# Designing a minibinder against YgaV

Our target is YgaV, a putative HTH-type transcriptional regulator from Pseudomonadota.

Target sequence: MTSSCCAPAALPAAAIDTDDLAALCKAIGHPARLQLLRHLIKHGDCYFGSLADVLPLAASTISKHVSILKEAGLIEGSSDVQRVCYCVRPERLAQLKAMIGAL

Starting binder: SNKKIQEIVEMISDKDLEEALKDEPEAKKILKEILTMDISEENSEEFDKKVDKFWDLFFDAEWKAYEKKKNQ

The two are predicted to dock like this:
């Protein structure tokens, strides 16, 4: 709109969903959540087992960290009767990478 | 919102996590604010922000305790 001291907004805010990007950044904005996410990315397949083996934090704390990542759509998980598994959602991870790269 | 309060109460009932809050007066203060807040549609955003801040403070306290032990 104004052009006095800045180039026109060559990257309009609508090209990046800033609310969504902010929510994603908030979801990964803790070292525990980053380490959990990186572990799952590196594993490549769905991880079967307790994520409490990945970090020496209380299991209930790990569960809450996981729910934050799930709510952001970065991972999905199932706690079936006999097994717990967690997988990275690759399309959602790609969306985060694309939005960061477009900044 | 009742679900978010239930989540917090379940977490802090864990004895190990009670210890994480023991020396964290700021986290205790915001927890008290959350538990005494009369939740309405008009203040739901304020409530959600307080809940988010509580979790940030709580996670940060536990992580600092972990890092302190790791570096010993």
């Amino acid at each position: 709109m104004t052009s006095s001291c800045c180039a026109p907004a060559a990257l309009p805010a609508a090209a990046i969903d800033t609310d969504d990007l902010a929510a994603l950044c908030k979801a990964i904005g803790h070292p525990a959540r980053l380490q959990l996410l990186r572990h799952l990315i590196k594993h490549g397949d769905c991880y079967f087992g307790s994520l409490a083996d990945v970090l020496p934090l209380a299991a209930s704390t790990i569960s809450k960290h996981v729910s934050i990542l799930k709510e952001a759509g970065l991972i999905e998980g199932s706690s079936d009767v006999q097994r717990v598994c967690y997988c990275v959602r690759p399309e959602r991870l790609a969306q985060l990478k694309a939005m960061i790269g477009a900044l | 919102s009742n679900k978010k309060i239930q989540e917090i109460v379940e977490m802090i009932s864990d004895k190990d996590l009670e210890e994480a809050l023991k020396d964290e007066p700021e986290a205790k203060k915001i927890l008290k604010e959350i538990l005494t807040m009369d939740i309405s549609e008009e203040n739901s955003e304020e409530f959600d922000k307080k809940v988010d801040k509580f979790w940030d403070l709580f996670f940060d306290a536990e992580w600092k305790a972990y890092e302190k032990k790791k570096n010993q």

Every structure and effect we discuss comes from a computer's prediction of the complex, not from measurement.

## Glutamate 18 to methionine

We begin in the binder's second helix, changing glutamate 18, which has no lasting contact with the target, to methionine. Computed binding is essentially unchanged. Methionine finds no partner either, so we keep the starting design as the running best.

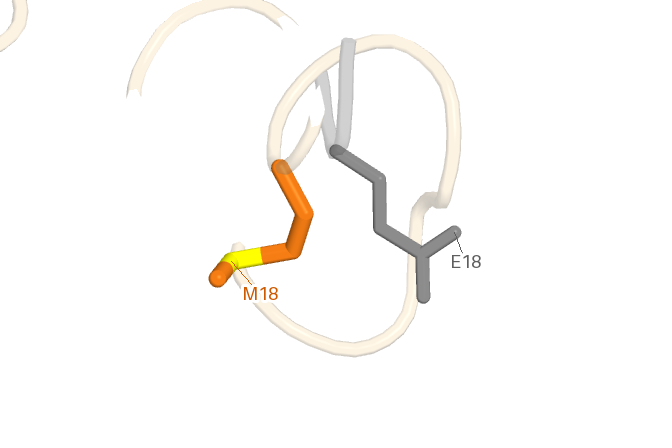
Glutamate 18 to methionine, with the old side chain gray and the new one orange; target residues, blue elsewhere, are too distant to draw. Only one of the repeated predictions is pictured each time, with dashes for its possible hydrogen bonds; the text counts only contacts that most of the models share.

## Methionine 11 to proline, aspartate 52 to glutamate, phenylalanine 59 to tyrosine

In the binder's first helix, Met11 rests against target Ser60, Thr61 and Lys64. In its fourth, Asp52 forms a salt bridge with target Lys26, and Phe59 sits among target His30, Thr61, Lys64, His65 and Ile68.

With proline, glutamate and tyrosine in their places, the modelled interface deteriorates sharply, leaving no reliable binding arrangement. Proline may disrupt the helix, or tyrosine's hydroxyl may crowd its site; we cannot separate the causes.

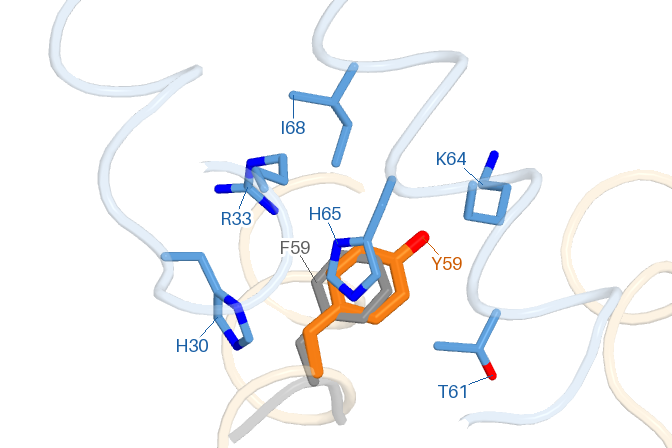
Phenylalanine 59 to tyrosine, near target His30, Thr61, Lys64, His65 and Ile68.

## Methionine 11 to valine

Now we change only methionine 11, which lies against target Ser60, Thr61 and Lys64, to valine. Predicted affinity is higher, and this mutant becomes the running best. Valine touches only Ser60. Perhaps a compact side chain lets the helices settle together more easily than a long, flexible one.

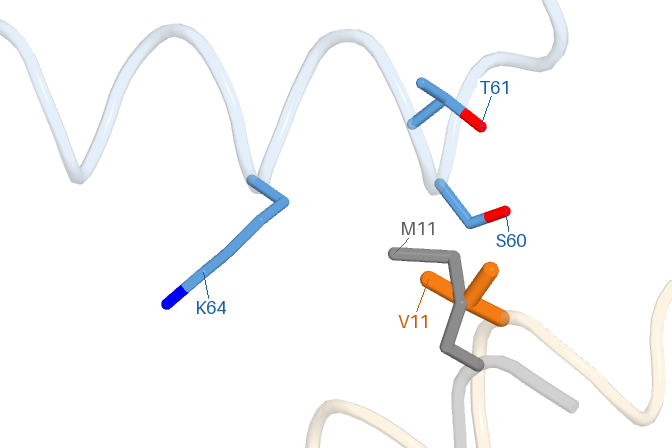
Methionine 11 to valine, beside target Ser60, Thr61 and Lys64.

## Leucine 17 to alanine

Leucine 17, in the binder's second helix, leans on Ala58 in a target loop. Trim it to alanine, and the predicted effect is neutral. The contact disappears, so it apparently contributes little. We stay with the running best.

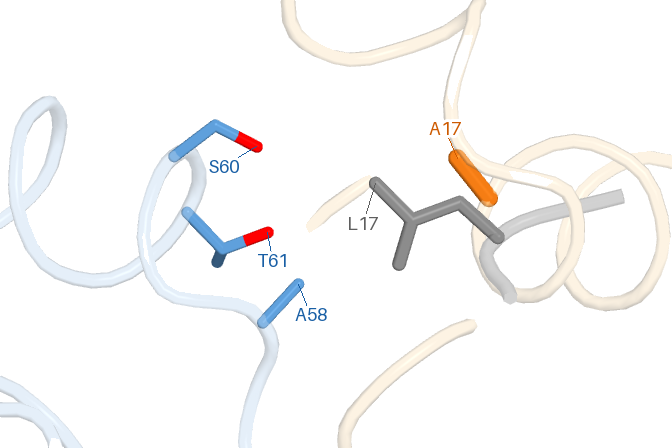
Leucine 17 to alanine, near target Ala58, Ser60 and Thr61.

## Glutamate 62 to leucine

Glutamate 62, in the binder's fourth helix, lies against target Leu57 and Thr61, hydrogen bonding to Thr61 and the backbone of Ala58. Changing it to leucine is computed to be very unfavorable, and the binder cannot be placed with confidence. A branched hydrocarbon probably suits this polar spot poorly.

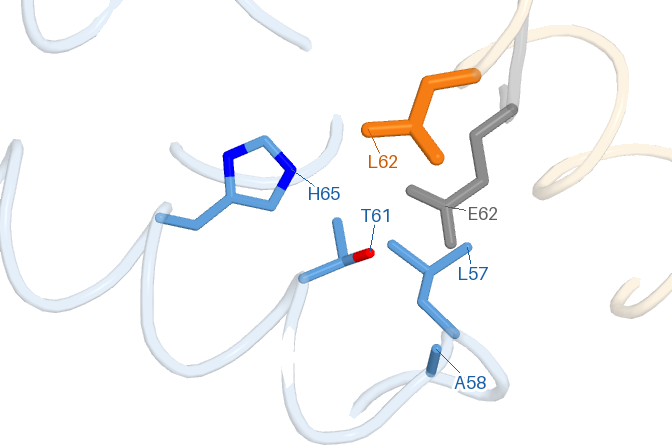
Glutamate 62 to leucine, laid onto the earlier pose beside target Leu57, Ala58, Thr61 and His65.

## Glutamate 7 to threonine, phenylalanine 58 to asparagine, tryptophan 63 to tyrosine

The binder's Glu7, in the first helix, forms a salt bridge with target Lys64. In the fourth, Phe58 grazes target Thr61, while Trp63 covers target His30, Pro31, Ala32, Leu55 and Leu57.

With all three mutations, computed binding goes down steeply and no dependable complex emerges. Shrinking the ring on that largely nonpolar patch is a plausible cause, but the other mutations could matter as much.

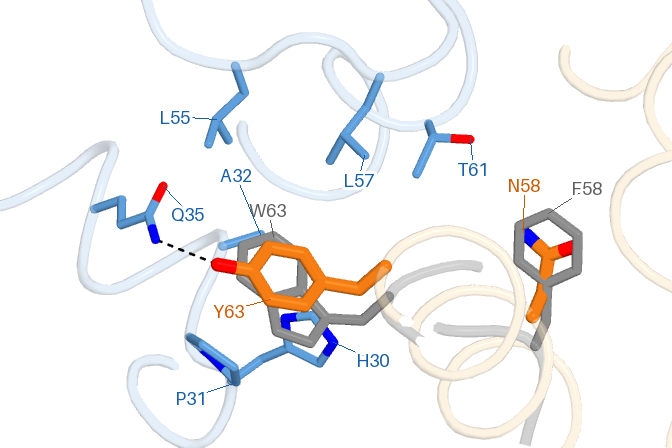
Tryptophan 63 to tyrosine and phenylalanine 58 to asparagine, near target His30, Pro31, Ala32, Leu55, Leu57 and Thr61.

## Glutamate 10 to aspartate

Glutamate 10, in the binder's first helix, just brushes target Ser60. Shortening it to aspartate leaves predicted affinity about level. The new residue also brushes Ser60, and although the binder's Glu62 loses its hydrogen bond to target Ala58, that seems to cost little. The running best stands.

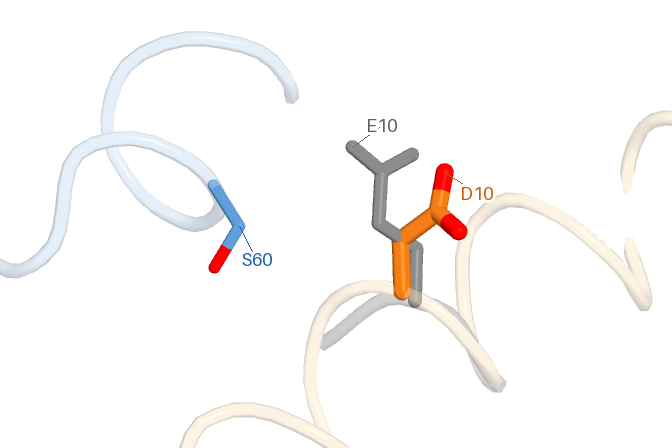
Glutamate 10 to aspartate, beside target Ser60.

## Tryptophan 55 to glutamine

Next we change tryptophan 55, which lies against target Lys64 from the binder's fourth helix, to glutamine. The predicted effect is negative. Glutamine hardly reaches the lysine, and the binder's Val11 leaves target Ser60, although its Asp60 gains a hydrogen bond to target His30. A broad aromatic face likely supports lysine's long side chain better.

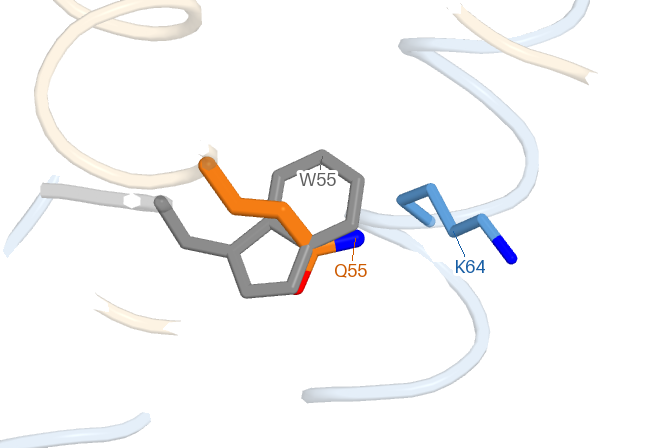
Tryptophan 55 to glutamine, beside target Lys64.

## Glutamate 7 to arginine, tryptophan 63 to phenylalanine, tyrosine 66 to glycine

This mutant alters the binder's Glu7, partner of target Lys64; its Trp63, on the patch around target Pro31; and its Tyr66, which rests on target Pro56 and Leu57.

Predicted affinity is far lower, with no trustworthy placement. Arginine could repel the lysine, phenylalanine offers less surface, and glycine removes a side chain while loosening the helix. Any of these might be responsible.

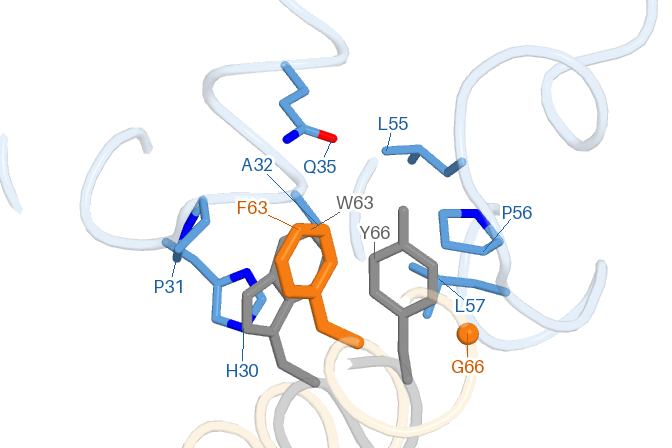
Tryptophan 63 to phenylalanine and tyrosine 66 to glycine, near target His30, Pro31, Ala32, Leu55, Pro56 and Leu57.

## Glutamate 7 to serine, glutamate 10 to aspartate, valine 11 to isoleucine

These mutations share the binder's first helix, where Glu7 pairs with target Lys64, Glu10 skims target Ser60, and Val11 presses against that serine.

The combination is computed to be unfavorable. Ser7 and Asp10 make no lasting contacts, while Ile11 still meets Ser60. Since Asp10 was harmless alone, suspicion falls on the lost salt bridge or isoleucine's extra bulk.

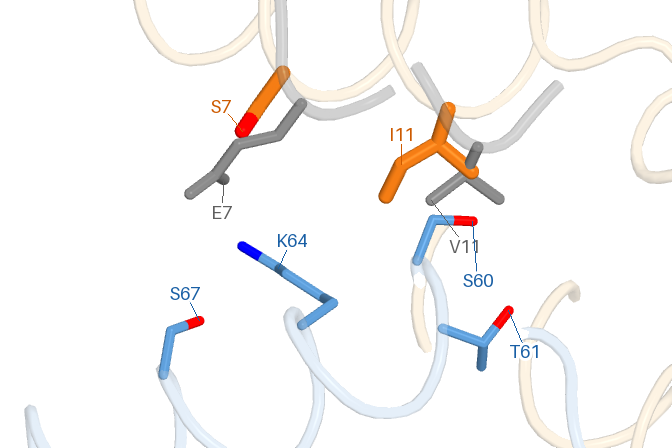
Valine 11 to isoleucine and glutamate 7 to serine, near target Ser60, Thr61, Lys64 and Ser67.

## Phenylalanine 59 to arginine, aspartate 60 to threonine, glutamate 62 to glycine

Back on the binder's fourth helix, Phe59 nestles between target His30 and the helix carrying His65, with a backbone hydrogen bond to His30. Its neighbor Asp60 grazes that histidine, and Glu62 hydrogen bonds to target Ala58 and Thr61.

The predicted effect is strongly negative, and the complex becomes uncertain. Arginine may be too long and charged for this site, and glycine may weaken the helix, but neither is tested alone.

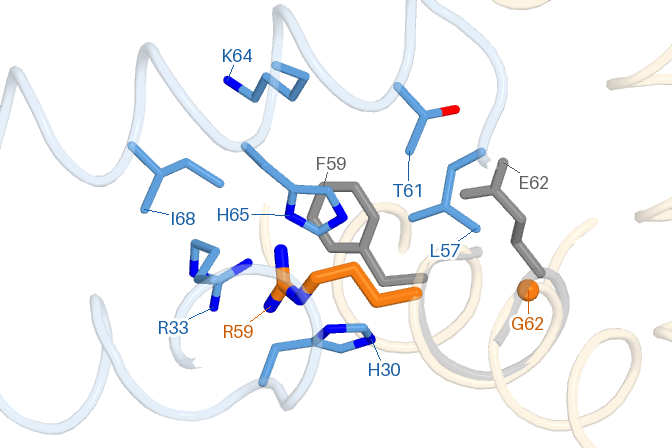
Phenylalanine 59 to arginine and glutamate 62 to glycine, laid onto the earlier pose near target His30, Arg33, Thr61 and His65.

## Phenylalanine 59 to tryptophan

Here we change only the binder's phenylalanine 59, surrounded by target His30, Thr61, Lys64, His65 and Ile68, to tryptophan. Computed binding goes down dramatically, and no convincing arrangement remains. The site probably lacks room for the double ring.

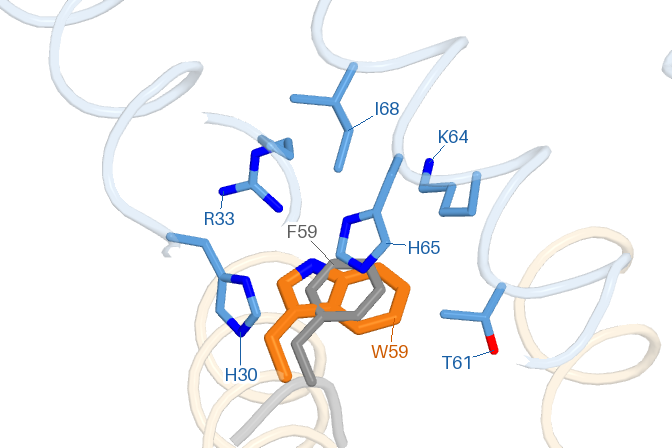
Phenylalanine 59 to tryptophan, among target His30, Thr61, Lys64, His65 and Ile68.

## Phenylalanine 59 to leucine

At that same site, between target His30 and His65, we change phenylalanine 59 to leucine. The modelled interface improves, giving us a new running best, which also carries Val11.

Leucine keeps the backbone hydrogen bond to target His30 and touches only Thr61 and His65, while the binder's Phe58 settles against Thr61. A smaller nonpolar residue seems to fit more comfortably, consistent with the predictions for the mutants carrying tyrosine, arginine or tryptophan.

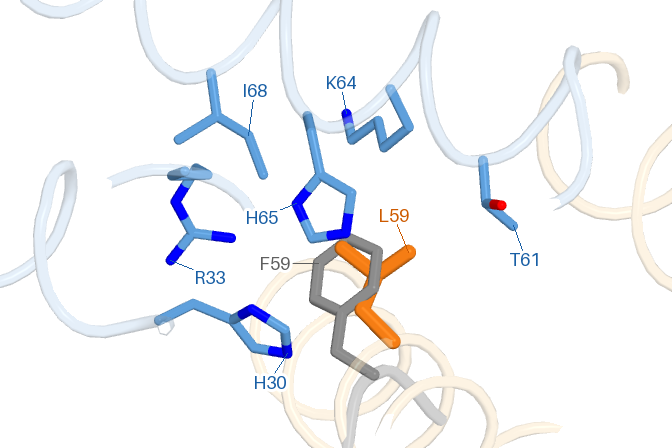
Phenylalanine 59 to leucine, among target His30, Thr61, Lys64, His65 and Ile68.

## Glutamate 10 to alanine

In this running best, the binder's glutamate 10 makes no regular target contact. We change it to alanine, and computed binding holds steady. Alanine touches nothing on the target either, suggesting a tolerant position. We keep the running best.

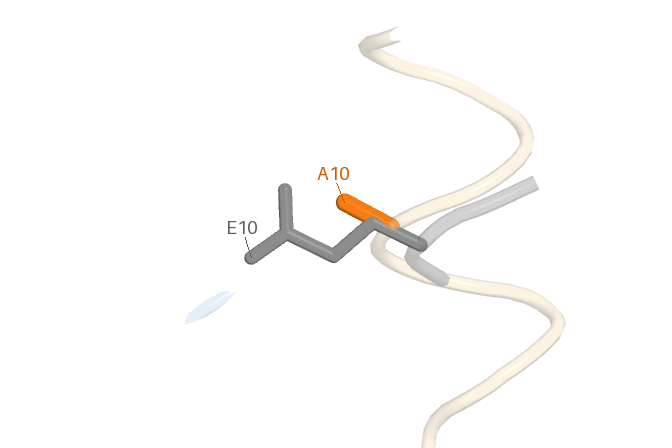
Glutamate 10 to alanine, with no target residue close enough to draw.

## Glutamate 10 to alanine, isoleucine 12 to lysine, glutamate 62 to aspartate

The binder's Glu10 and Ile12, both in the first helix, have no steady partners on the target. Its Glu62 lies against target Leu57 and Thr61 and hydrogen bonds to Ala58 and Thr61.

Together, these mutations are computed to be favorable, and we carry all three forward. Ala10 grazes target Ser60, Lys12 stays clear, and Asp62 only skims Leu57 and Thr61, giving up the hydrogen bonds. The binder's Phe58 and Leu59 no longer press on target Thr61, nor its Leu17 on Ala58. Meanwhile, binder Glu7 gains a hydrogen bond to target Ser67, and binder Asp14 bonds to the side chain and backbone of target Ser60.

The binder may be reseating toward its first helix. Ala10 did nothing alone, but we cannot divide the credit between Lys12 and Asp62.

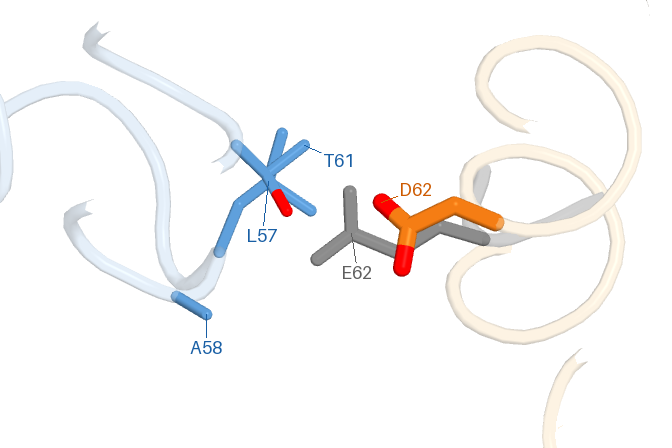
Glutamate 62 to aspartate, beside target Leu57, Ala58 and Thr61.

## Lysine 3 to methionine, alanine 10 to glycine, aspartate 60 to asparagine

The binder's Lys3, early in the first helix, forms a salt bridge with target Glu71. Its Ala10 brushes target Ser60, and its Asp60 brushes target His30.

With these mutations, predicted affinity is much the same. Met3 only grazes Glu71, Gly10 still brushes Ser60, and Asn60 hydrogen bonds to His30, replacing the bond from the binder's Leu59 backbone. Gains and losses may cancel, and the running best stays.

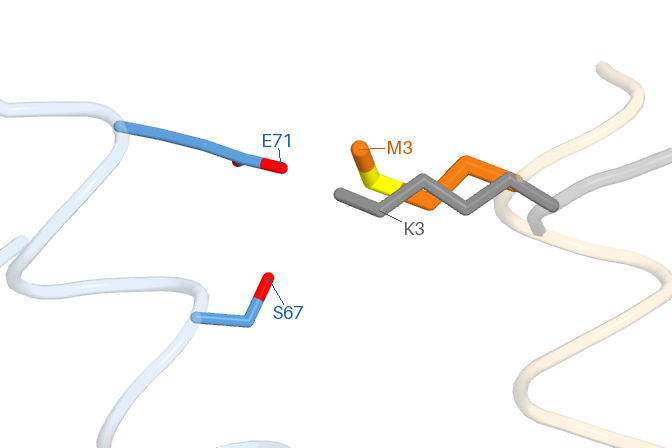
Lysine 3 to methionine, near target Ser67 and Glu71.

## What the predictions favor

The best design overall carries Ala10, Val11, Lys12, Leu59 and Asp62. Its modelled interface is confident, and its predicted affinity is far higher than at the start.

Final binder: SNKKIQEIVAVKSDKDLEEALKDEPEAKKILKEILTMDISEENSEEFDKKVDKFWDLFLDADWKAYEKKKNQ

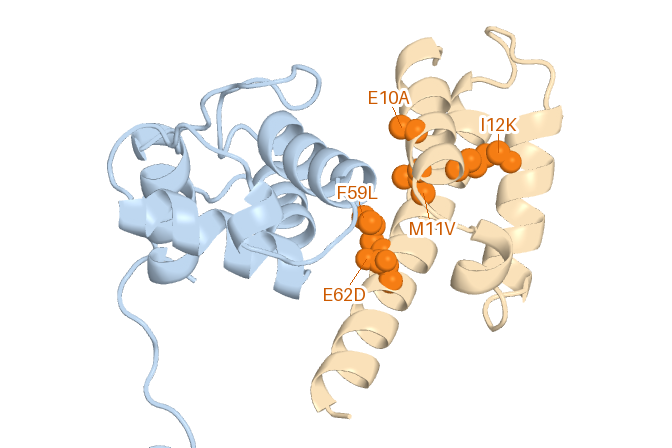
The final complex, with the target pale blue, the binder pale orange, and changed side chains as orange spheres.

So what does YgaV want? The predictions favor compact nonpolar residues at binder positions 11 and 59: valine against target Ser60 and leucine against His65. They favor tryptophan at binder position 55, against target Lys64. The binder's Trp63 and Tyr66 cover the target's patch around Pro31, Pro56 and Leu57 and look worth keeping, though neither is mutated alone.

Polar partners complete the modelled interface: binder Glu7 with target Lys64 and Ser67, binder Asp14 with target Ser60, and binder Asp56 with target Lys26. Binder position 62 appears to suit an acidic residue, even without hydrogen bonds, while positions 10, 17 and 18 tolerate the changes tried.

Above all, the predictions argue against extra bulk at binder position 59, leucine at 62, and trading the aromatic ring at 55 for glutamine.